Substitutions at the interface between a nanobody and a bacterial antitoxin

The surface covered by the binder consists of a loop, an adjoining helical stretch bearing a tyrosine and a glutamate, and a further run of helix that presents aspartate, serine and arginine. It belongs to a bacterial antitoxin Xre/MbcA/ParS-like toxin-binding domain-containing protein, and the binder is a 117-residue nanobody (VHH). None of the binders has been made or assayed, and structures and outcomes alike are computed.

Target sequence: MQIANFPNASASTDGMQFRTISREDRERTSAPGLRTFREIADRFDLSEAERIAILGDPGRSTYHQWMKKAREHQPLSLPLDTLLRISAILGIYKALTILFEDENQALVWLKGPHRGTLFAGAAPMVYMLEGGHDGLMSVRRYLDAWRGGSTGFGAPEGSFEAVTEDDLVFA

Starting nanobody: QLQLVESGGGLVQAGGSLRLSCTASGSAFLMGWFRQGPGKEREFVASIFHKSGITYYVDSVKGRFTISRDNAKNTLYLQMNSLKSEDTAVYYCAAITISSGTASLHWGKGTRVTVSS

Modelled complex:
Amino acid sequence: MQIANFPNASASTDGMQFRTISREDRERTSAPGLRTFREIADRFDLSEAERIAILGDPGRSTYHQWMKKAREHQPLSLPLDTLLRISAILGIYKALTILFEDENQALVWLKGPHRGTLFAGAAPMVYMLEGGHDGLMSVRRYLDAWRGGSTGFGAPEGSFEAVTEDDLVFA
Amino acid sequence: QLQLVESGGGLVQAGGSLRLSCTASGSAFLMGWFRQGPGKEREFVASIFHKSGITYYVDSVKGRFTISRDNAKNTLYLQMNSLKSEDTAVYYCAAITISSGTASLHWGKGTRVTVSS
């Protein structure tokens, strides 16, 4: 299955890149992105409420309409915020597959409490569910810094390359 | 620039109770308590999420300590019951804010708790 590239907006010098993603690009990437999100959400064993929270708290009827259109390969154009959230989740999943040989170990890390100062006793999953796009990116940045051999939290804003569906290989 | 001010520390006999407070200058994504005993590294004690109220505790304090908050006053509490000498430490209020995909950790100055045997 061919997976389209997703937009990934990092902090920009002038802020002008966030709003220039074409309607065609959003239409091209939305349905494939949402199908890929569903696969990741299944592997993370996420509930419907958790999926809705991660996607930006759409209404339940809107969420079901999105999922139906994506499943049936119908035209779909997701909000930019939702596409950015999907991109962040793709980045988190990719990093976990690189850092952990066993998906179960990755899930234990993601869902289990962490006693260090970074997560302050919480599970990284709660950051993803309650922290909005910023919470998703904080977890992604932590994992990407870990992949790069960095110690500590928070590679600088904008230091990470965009992750797209093309970068993912489901085992 | 989030400011955190702790209070409520003191000297207490083993088996006694204390209640710590921490007032924040604004809201945070997550607030909690860490402690540092003599000659030890700072360790996690308890935390609470602003939005959901979900709480976490280190195993050694479960059932004895209760974290809670008053969001209208931006105040965090730690009720410490059945205190043991091992609980002797400087207790630090901590808060995490998230902005632009970056989590930032803020510390209070600490409040001293001494548990006499």

Numbering is sequential along each chain and follows no antibody scheme. Of the residues cited, those numbered up to 107 are the binder's and those from 113 onward the target's. Initially, binder Phe34, Phe44, Tyr56, Leu105 and Trp107 cover the target loop between Pro113 and Ala122, while Phe29, Leu30, Phe49, Ile96 and Ile98 surround target Tyr127. Each mutant is compared with its parent, the best design so far, and its substitutions are discarded unless stated otherwise.

(1) The first mutant combines S52H and S100N. Ser52 hydrogen-bonds to target Glu130, and the Ser100 backbone to Asp134 and Arg141. The predicted effect on binding is essentially none. His52 keeps the glutamate bond and adds packing and a backbone bond, whereas Asn100 bonds only to Arg141. Gains and losses may cancel.

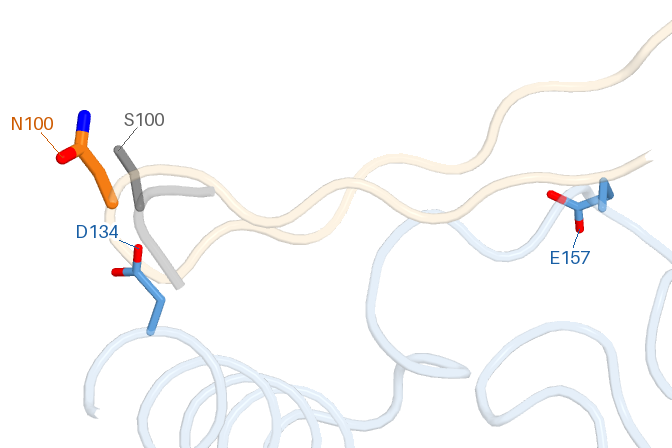
S100N near target Asp134 and Glu157, with the old side chain gray, the new one orange and target residues blue. Here and below, any dashes link polar atoms that lie close in one sampled model; some don't hold up in repeat predictions, and the text doesn't count them.

(2) S52H is next paired with A103W, altering the partner of target Glu130 and an alanine that grazes Ser138. The computed outcome is a large decline, with no reliable placement of the binder. Since His52 is tolerated in mutant 1, suspicion falls on the bulk of tryptophan.

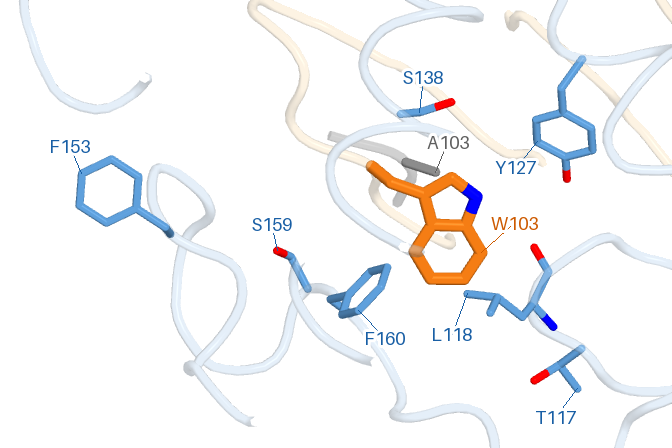
A103W among target Thr117, Leu118, Tyr127 and Ser138.

(3) T102Y and A103I replace a threonine hydrogen-bonded to target Arg141 and the alanine beside Ser138. The pair boosts predicted affinity and is carried forward. Tyr102 both bonds to and lies against Arg141, while Ile103 reaches Leu118, Phe119, Tyr127 and Ser138. Filling this largely hydrophobic site plausibly helps, although the two contributions cannot be separated.

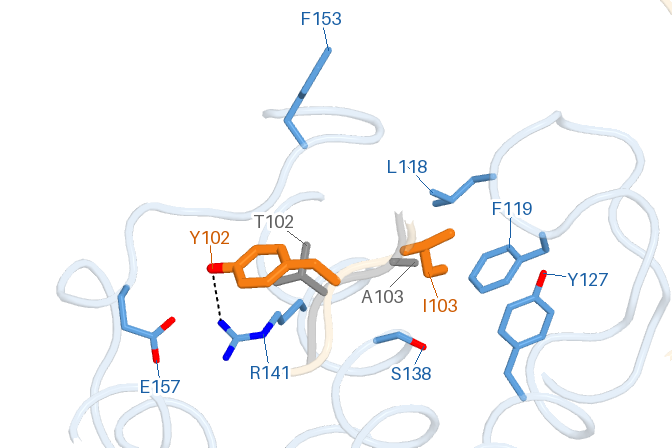
T102Y and A103I with target Leu118, Phe119, Tyr127, Ser138 and Arg141.

(4) Y56W changes a tyrosine lying on target Pro113, Gly121 and Ala122, and I103L changes the isoleucine just seated against Leu118, Phe119, Tyr127 and Ser138. Predicted binding moves sharply downward. No dependable complex emerges to show whether the larger ring or the shifted branch is responsible.

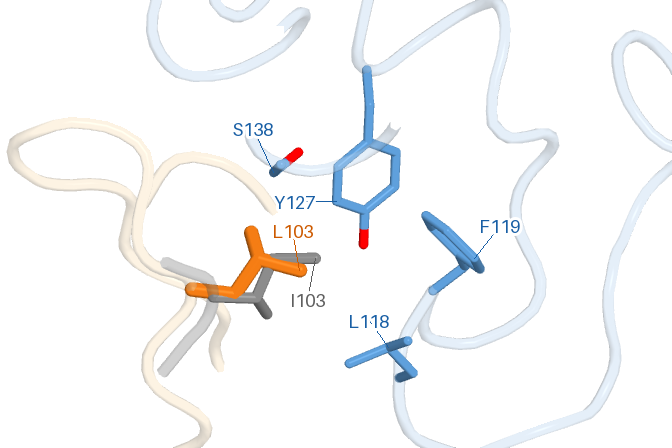
I103L superimposed on the parent's pose, with target Leu118, Phe119, Tyr127 and Ser138.

(5) L30Y and S52T alter a leucine resting on target Tyr127 and the serine bonded to Glu130. The outcome for modelled binding is a steep decline, and the binder's position becomes uncertain. Tyrosine may crowd the space beside Tyr127, though threonine's extra methyl group could also interfere.

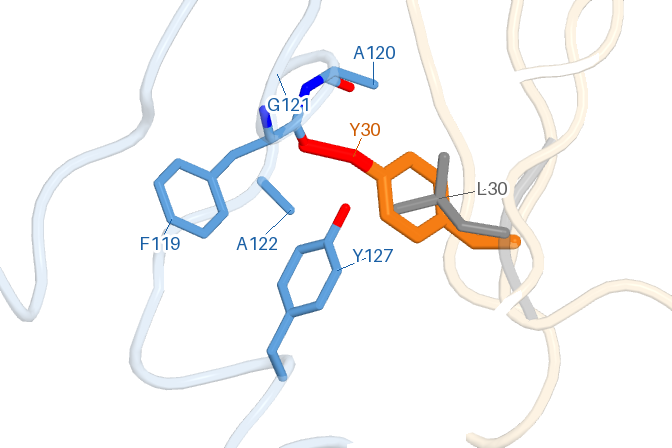
L30Y beside target Phe119, Ala120, Ala122 and Tyr127.

(6) G101S adds a side chain where the backbone bonds to target Asp134, and I103V shortens the residue touching Leu118, Phe119, Tyr127 and Ser138. The substitutions severely compromise predicted affinity, leaving no trustworthy bound arrangement. Serine may restrict the loop's backbone, and valine may underfill the hydrophobic site.

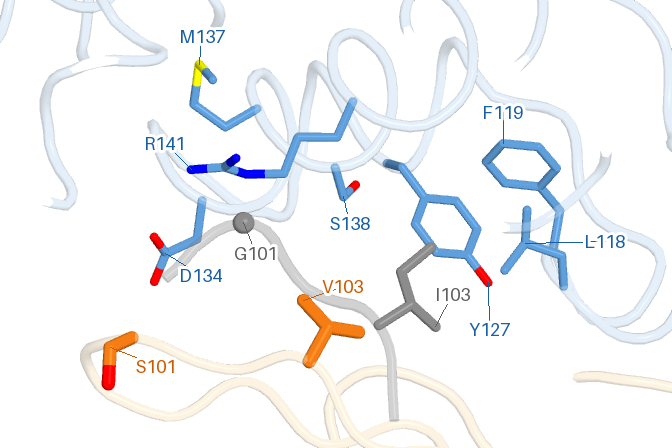
I103V and G101S superimposed on the parent's pose, with target Leu118, Tyr127, Asp134 and Arg141.

(7) L30N and S100Q replace the leucine on target Tyr127 and a serine whose backbone bonds to Asp134. The predicted direction for binding is downward. Gln100 preserves the backbone bond, while Asn30 exchanges packing for a hydrogen bond to Tyr127. That bond may not repay the cost of stripping water from an amide.

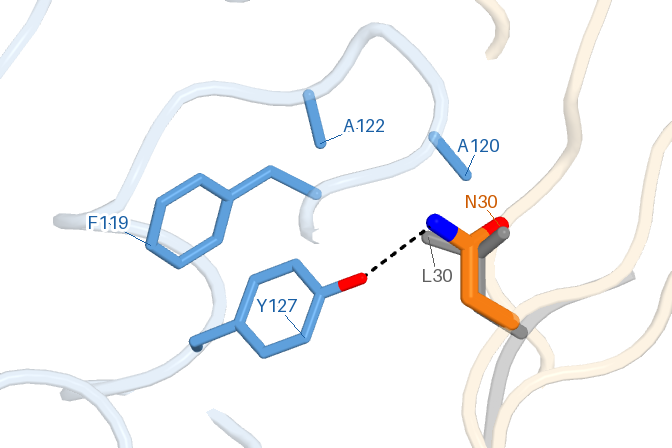
L30N with target Phe119, Ala120, Ala122 and Tyr127.

(8) F49L replaces a ring spanning target Ala122, Val126 and Tyr127, and S100G trims the serine whose backbone bonds to Asp134. The computed outcome is an improvement, and this mutant becomes the parent. Leu49 packs against Val126 alone, and the Gly100 backbone bonds to both Asp134 and Arg141. Elsewhere, binder Val58 meets target Arg115 and Asp59 forms a salt bridge with it, while Leu30 draws away from Tyr127. The two smaller residues may together let the binder settle differently.

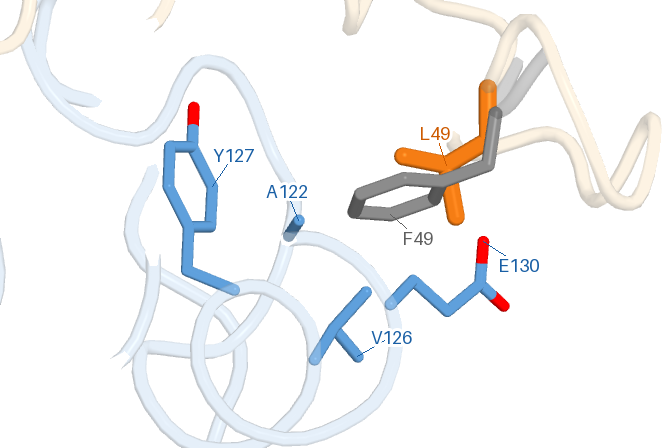
F49L facing target Ala122, Val126, Tyr127 and Glu130.

(9) L30Y returns alongside G101A. Leu30 now only brushes target Phe119, Ala120, Ala122 and Tyr127, whereas the Gly101 backbone bonds to Asp134, Ser138 and Arg141. The pair greatly weakens expected affinity, and the binder cannot be placed with confidence. Both Tyr30 mutants thus fare badly, but losing glycine's conformational freedom could matter as much.

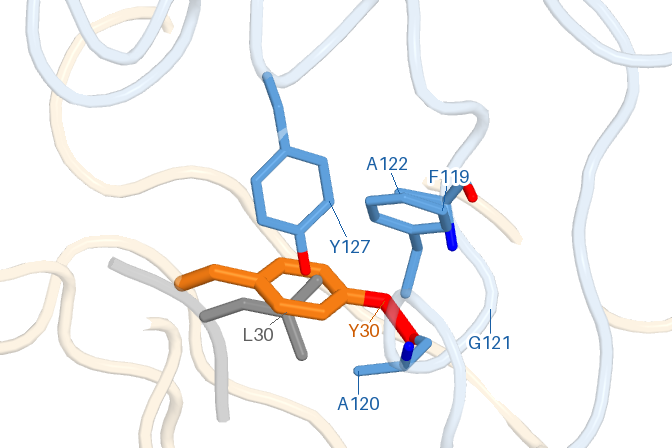
L30Y near target Phe119, Ala120, Gly121 and Tyr127.

(10) G101Y and I103F put rings in place of that same glycine and of the isoleucine touching target Leu118, Tyr127 and Ser138. Modelled binding shifts far downward. Tyr101 lies against His133 and Met137, with backbone bonds to Ser138 and Arg141 but none to Asp134, and Phe103 adds Phe119 and Val139 to its neighbours. The lost bond or strain in the loop may outweigh the extra packing.

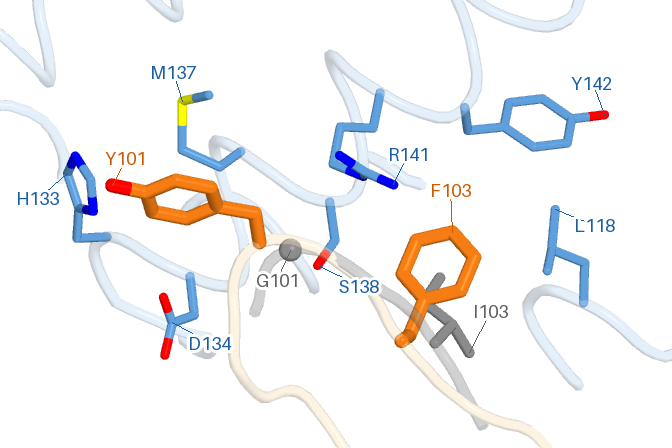
G101Y and I103F with target Leu118, His133, Asp134, Met137 and Arg141.

(11) S47M removes a hydroxyl bonded to the backbone of target Ala120, and G101T replaces the glycine linked to Asp134, Ser138 and Arg141. The predicted result is a large decline, without a credible bound structure. Methionine cannot reproduce serine's bond and threonine limits backbone geometry, so either could be the cause.

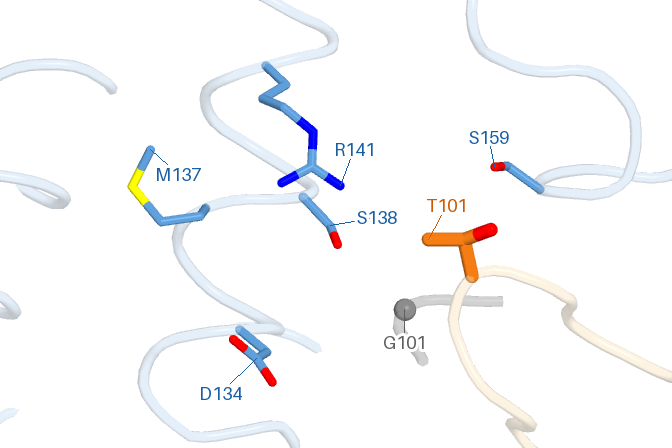
G101T beside target Asp134, Met137, Ser138 and Arg141.

(12) Y56V and Y102F alter two tyrosines, the first on target Gly121 and Ala122 and the second against Arg141. The substitutions reduce predicted affinity. Phe102 stays against Arg141, but Val56 no longer reaches Ala122. The bond from Gly101 to Ser138 and the contact of Ile103 with Leu118 also lapse. Thinner coverage of the target loop is one plausible cause.

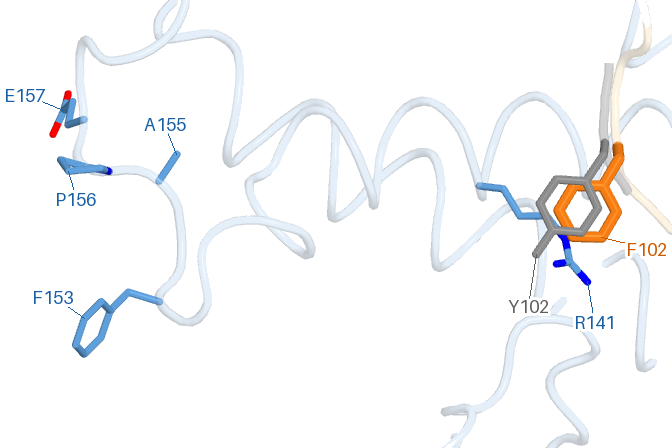
Y102F with target Arg141, Phe153, Ala155 and Pro156.

(13) G53M changes a glycine with no persistent target contact, and L105P a leucine resting on target Thr117. Predicted binding moves upward, and both substitutions pass into the parent. Met53 likewise finds no lasting partner, and Pro105 merely skims Thr117 and Leu118. However, binder Ile96 gains contact with Ala120, and Ile103 with Phe119. The new residues' own contacts do not explain the gain, though proline may steady the loop in a useful shape.

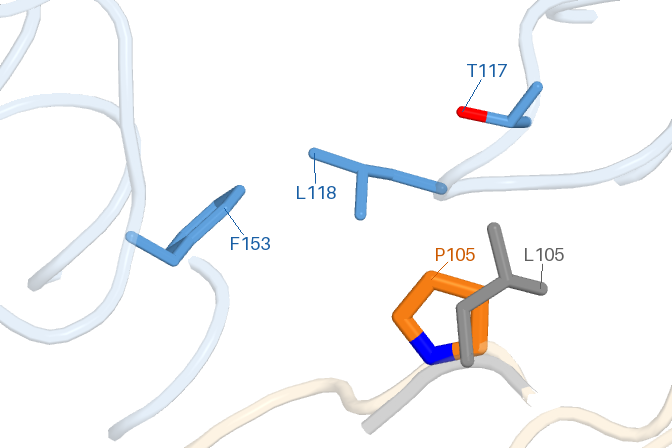
L105P near target Thr117, Leu118 and Phe153.

(14) L49A shortens the leucine on target Val126, while I103F enlarges the residue against Leu118, Phe119, Tyr127 and Ser138. The outcome for computed binding is a decline. Ala49 loses Val126 and scarcely reaches Glu130, and Phe103 trades Tyr127 for Tyr142. Lost packing at position 49 and a poorer fit of the ring, also present in mutant 10, may both contribute.

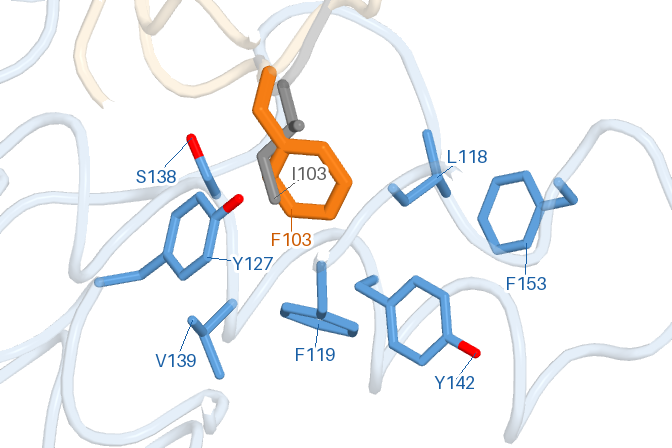
I103F among target Leu118, Phe119, Tyr127, Ser138 and Tyr142.

(15) S99P replaces a serine that grazes target Asp134. It accompanies Y102F, at a tyrosine now packed against Arg141 and Gly154 and bonded to the Ala155 backbone. The pair leaves predicted affinity about the same, and the parent stands. Pro99 makes no stable contact, and Phe102 retains only Arg141. The hydroxyl therefore seems dispensable, which points toward Y56V as the liability in mutant 12.

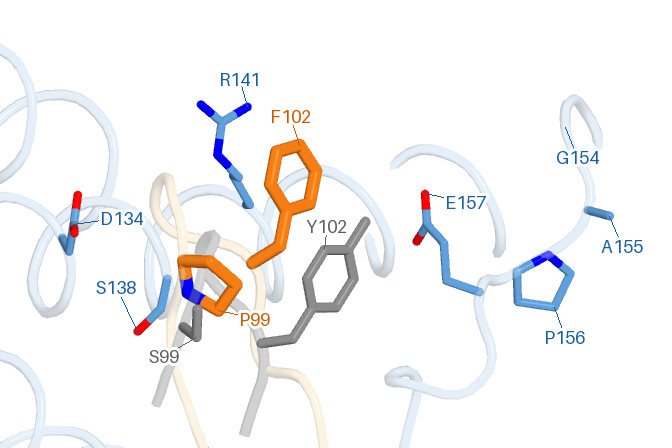
Y102F and S99P with target Asp134, Arg141, Gly154 and Ala155.

(16) Y56W and G101Y enlarge the tyrosine on target Gly121 and Ala122 and the glycine whose backbone bonds to Asp134 and Arg141. The expected direction for binding is downward. Trp56 extends to Val126, and Tyr101 bonds to His133 and Ser138 while packing against His133, Asp134 and Met137. Yet both of glycine's backbone bonds disappear, as does that from Gly100 to Arg141, suggesting that the new contacts are a poor replacement.

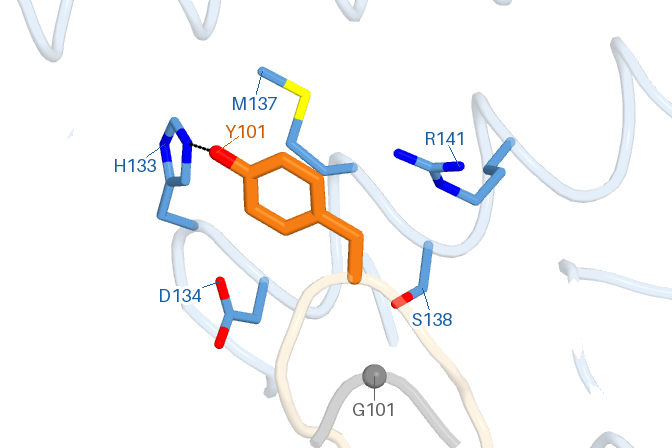
G101Y beside target His133, Asp134, Met137, Ser138 and Arg141.

(17) F29G removes a ring covering target Tyr127, Glu130 and Gly131, and I98T puts a smaller, polar residue where isoleucine meets Tyr127, Asp134 and Gly135. The modelled outcome is a severe decline, with no well-defined complex. Loss of nonpolar packing around Tyr127 is the likely reason, although neither substitution is tested alone.

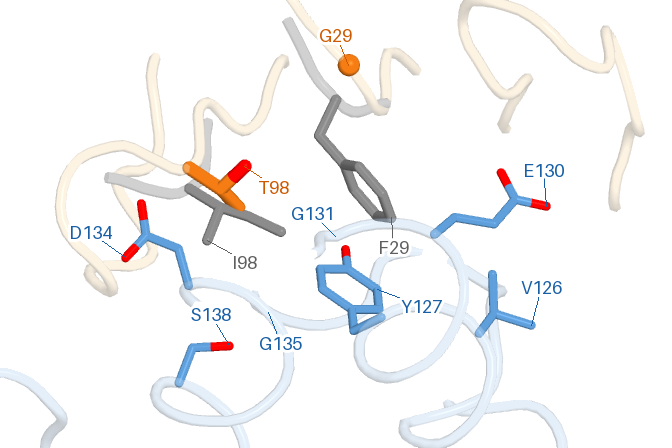
I98T and F29G superimposed on the parent's pose, with target Tyr127, Glu130, Gly131, Asp134 and Gly135.

(18) F29W enlarges the ring on target Tyr127, Glu130 and Gly131, and G101D replaces the glycine bonded to Asp134 and Arg141. The pair heavily compromises predicted affinity, and the binding geometry is left unresolved. Aspartate may constrain the backbone and also repel Asp134, while tryptophan may be too large for its site.

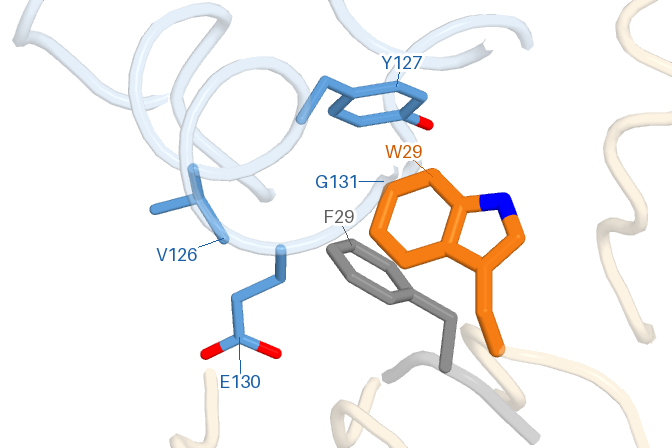
F29W facing target Val126, Tyr127, Glu130 and Gly131.

The best design overall is mutant 13, which carries F49L, G53M, S100G, T102Y, A103I and L105P. It is predicted to bind far better than the starting nanobody, and its interface is modelled with confidence.

Final nanobody: QLQLVESGGGLVQAGGSLRLSCTASGSAFLMGWFRQGPGKEREFVASILHKSMITYYVDSVKGRFTISRDNAKNTLYLQMNSLKSEDTAVYYCAAITISGGYISPHWGKGTRVTVSS

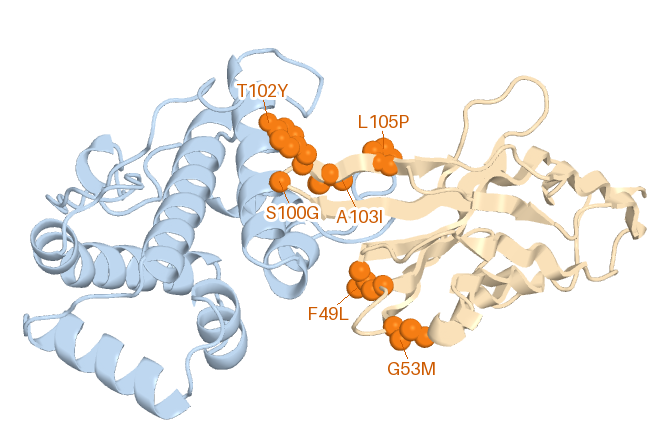
The whole final complex, with the target pale blue, the binder pale orange and side chains that differ from the start as orange spheres.

The predictions favor a binder that surrounds target Tyr127 with closely fitting nonpolar side chains, namely Phe29, Ile96, Ile98 and Ile103, with a medium-sized leucine at position 49 against Val126. At position 103 they favor isoleucine, since every mutant with valine, leucine, phenylalanine or tryptophan there falls behind. Over the target loop, the best model keeps the aromatic residues Phe34, Phe44, Tyr56 and Trp107. Small hydrogen-bonding side chains at positions 47 and 52 engage the target's Ala120 backbone and Glu130, respectively.

Toward target Asp134 and Arg141, the predictions favor backbone hydrogen bonds from glycines at positions 100 and 101, followed by an aromatic ring at 102 against the arginine. Met53 and Pro105 are favored as a pair, apparently through an indirect effect. The models disfavor every replacement tried for Gly101, as well as tyrosine or asparagine at 30, valine or tryptophan at 56, and loss of hydrophobic bulk at 29, 49 or 98. Because all substitutions are made in pairs, these preferences are inferences, firmest at positions 101 and 103, where the pattern recurs with different partners.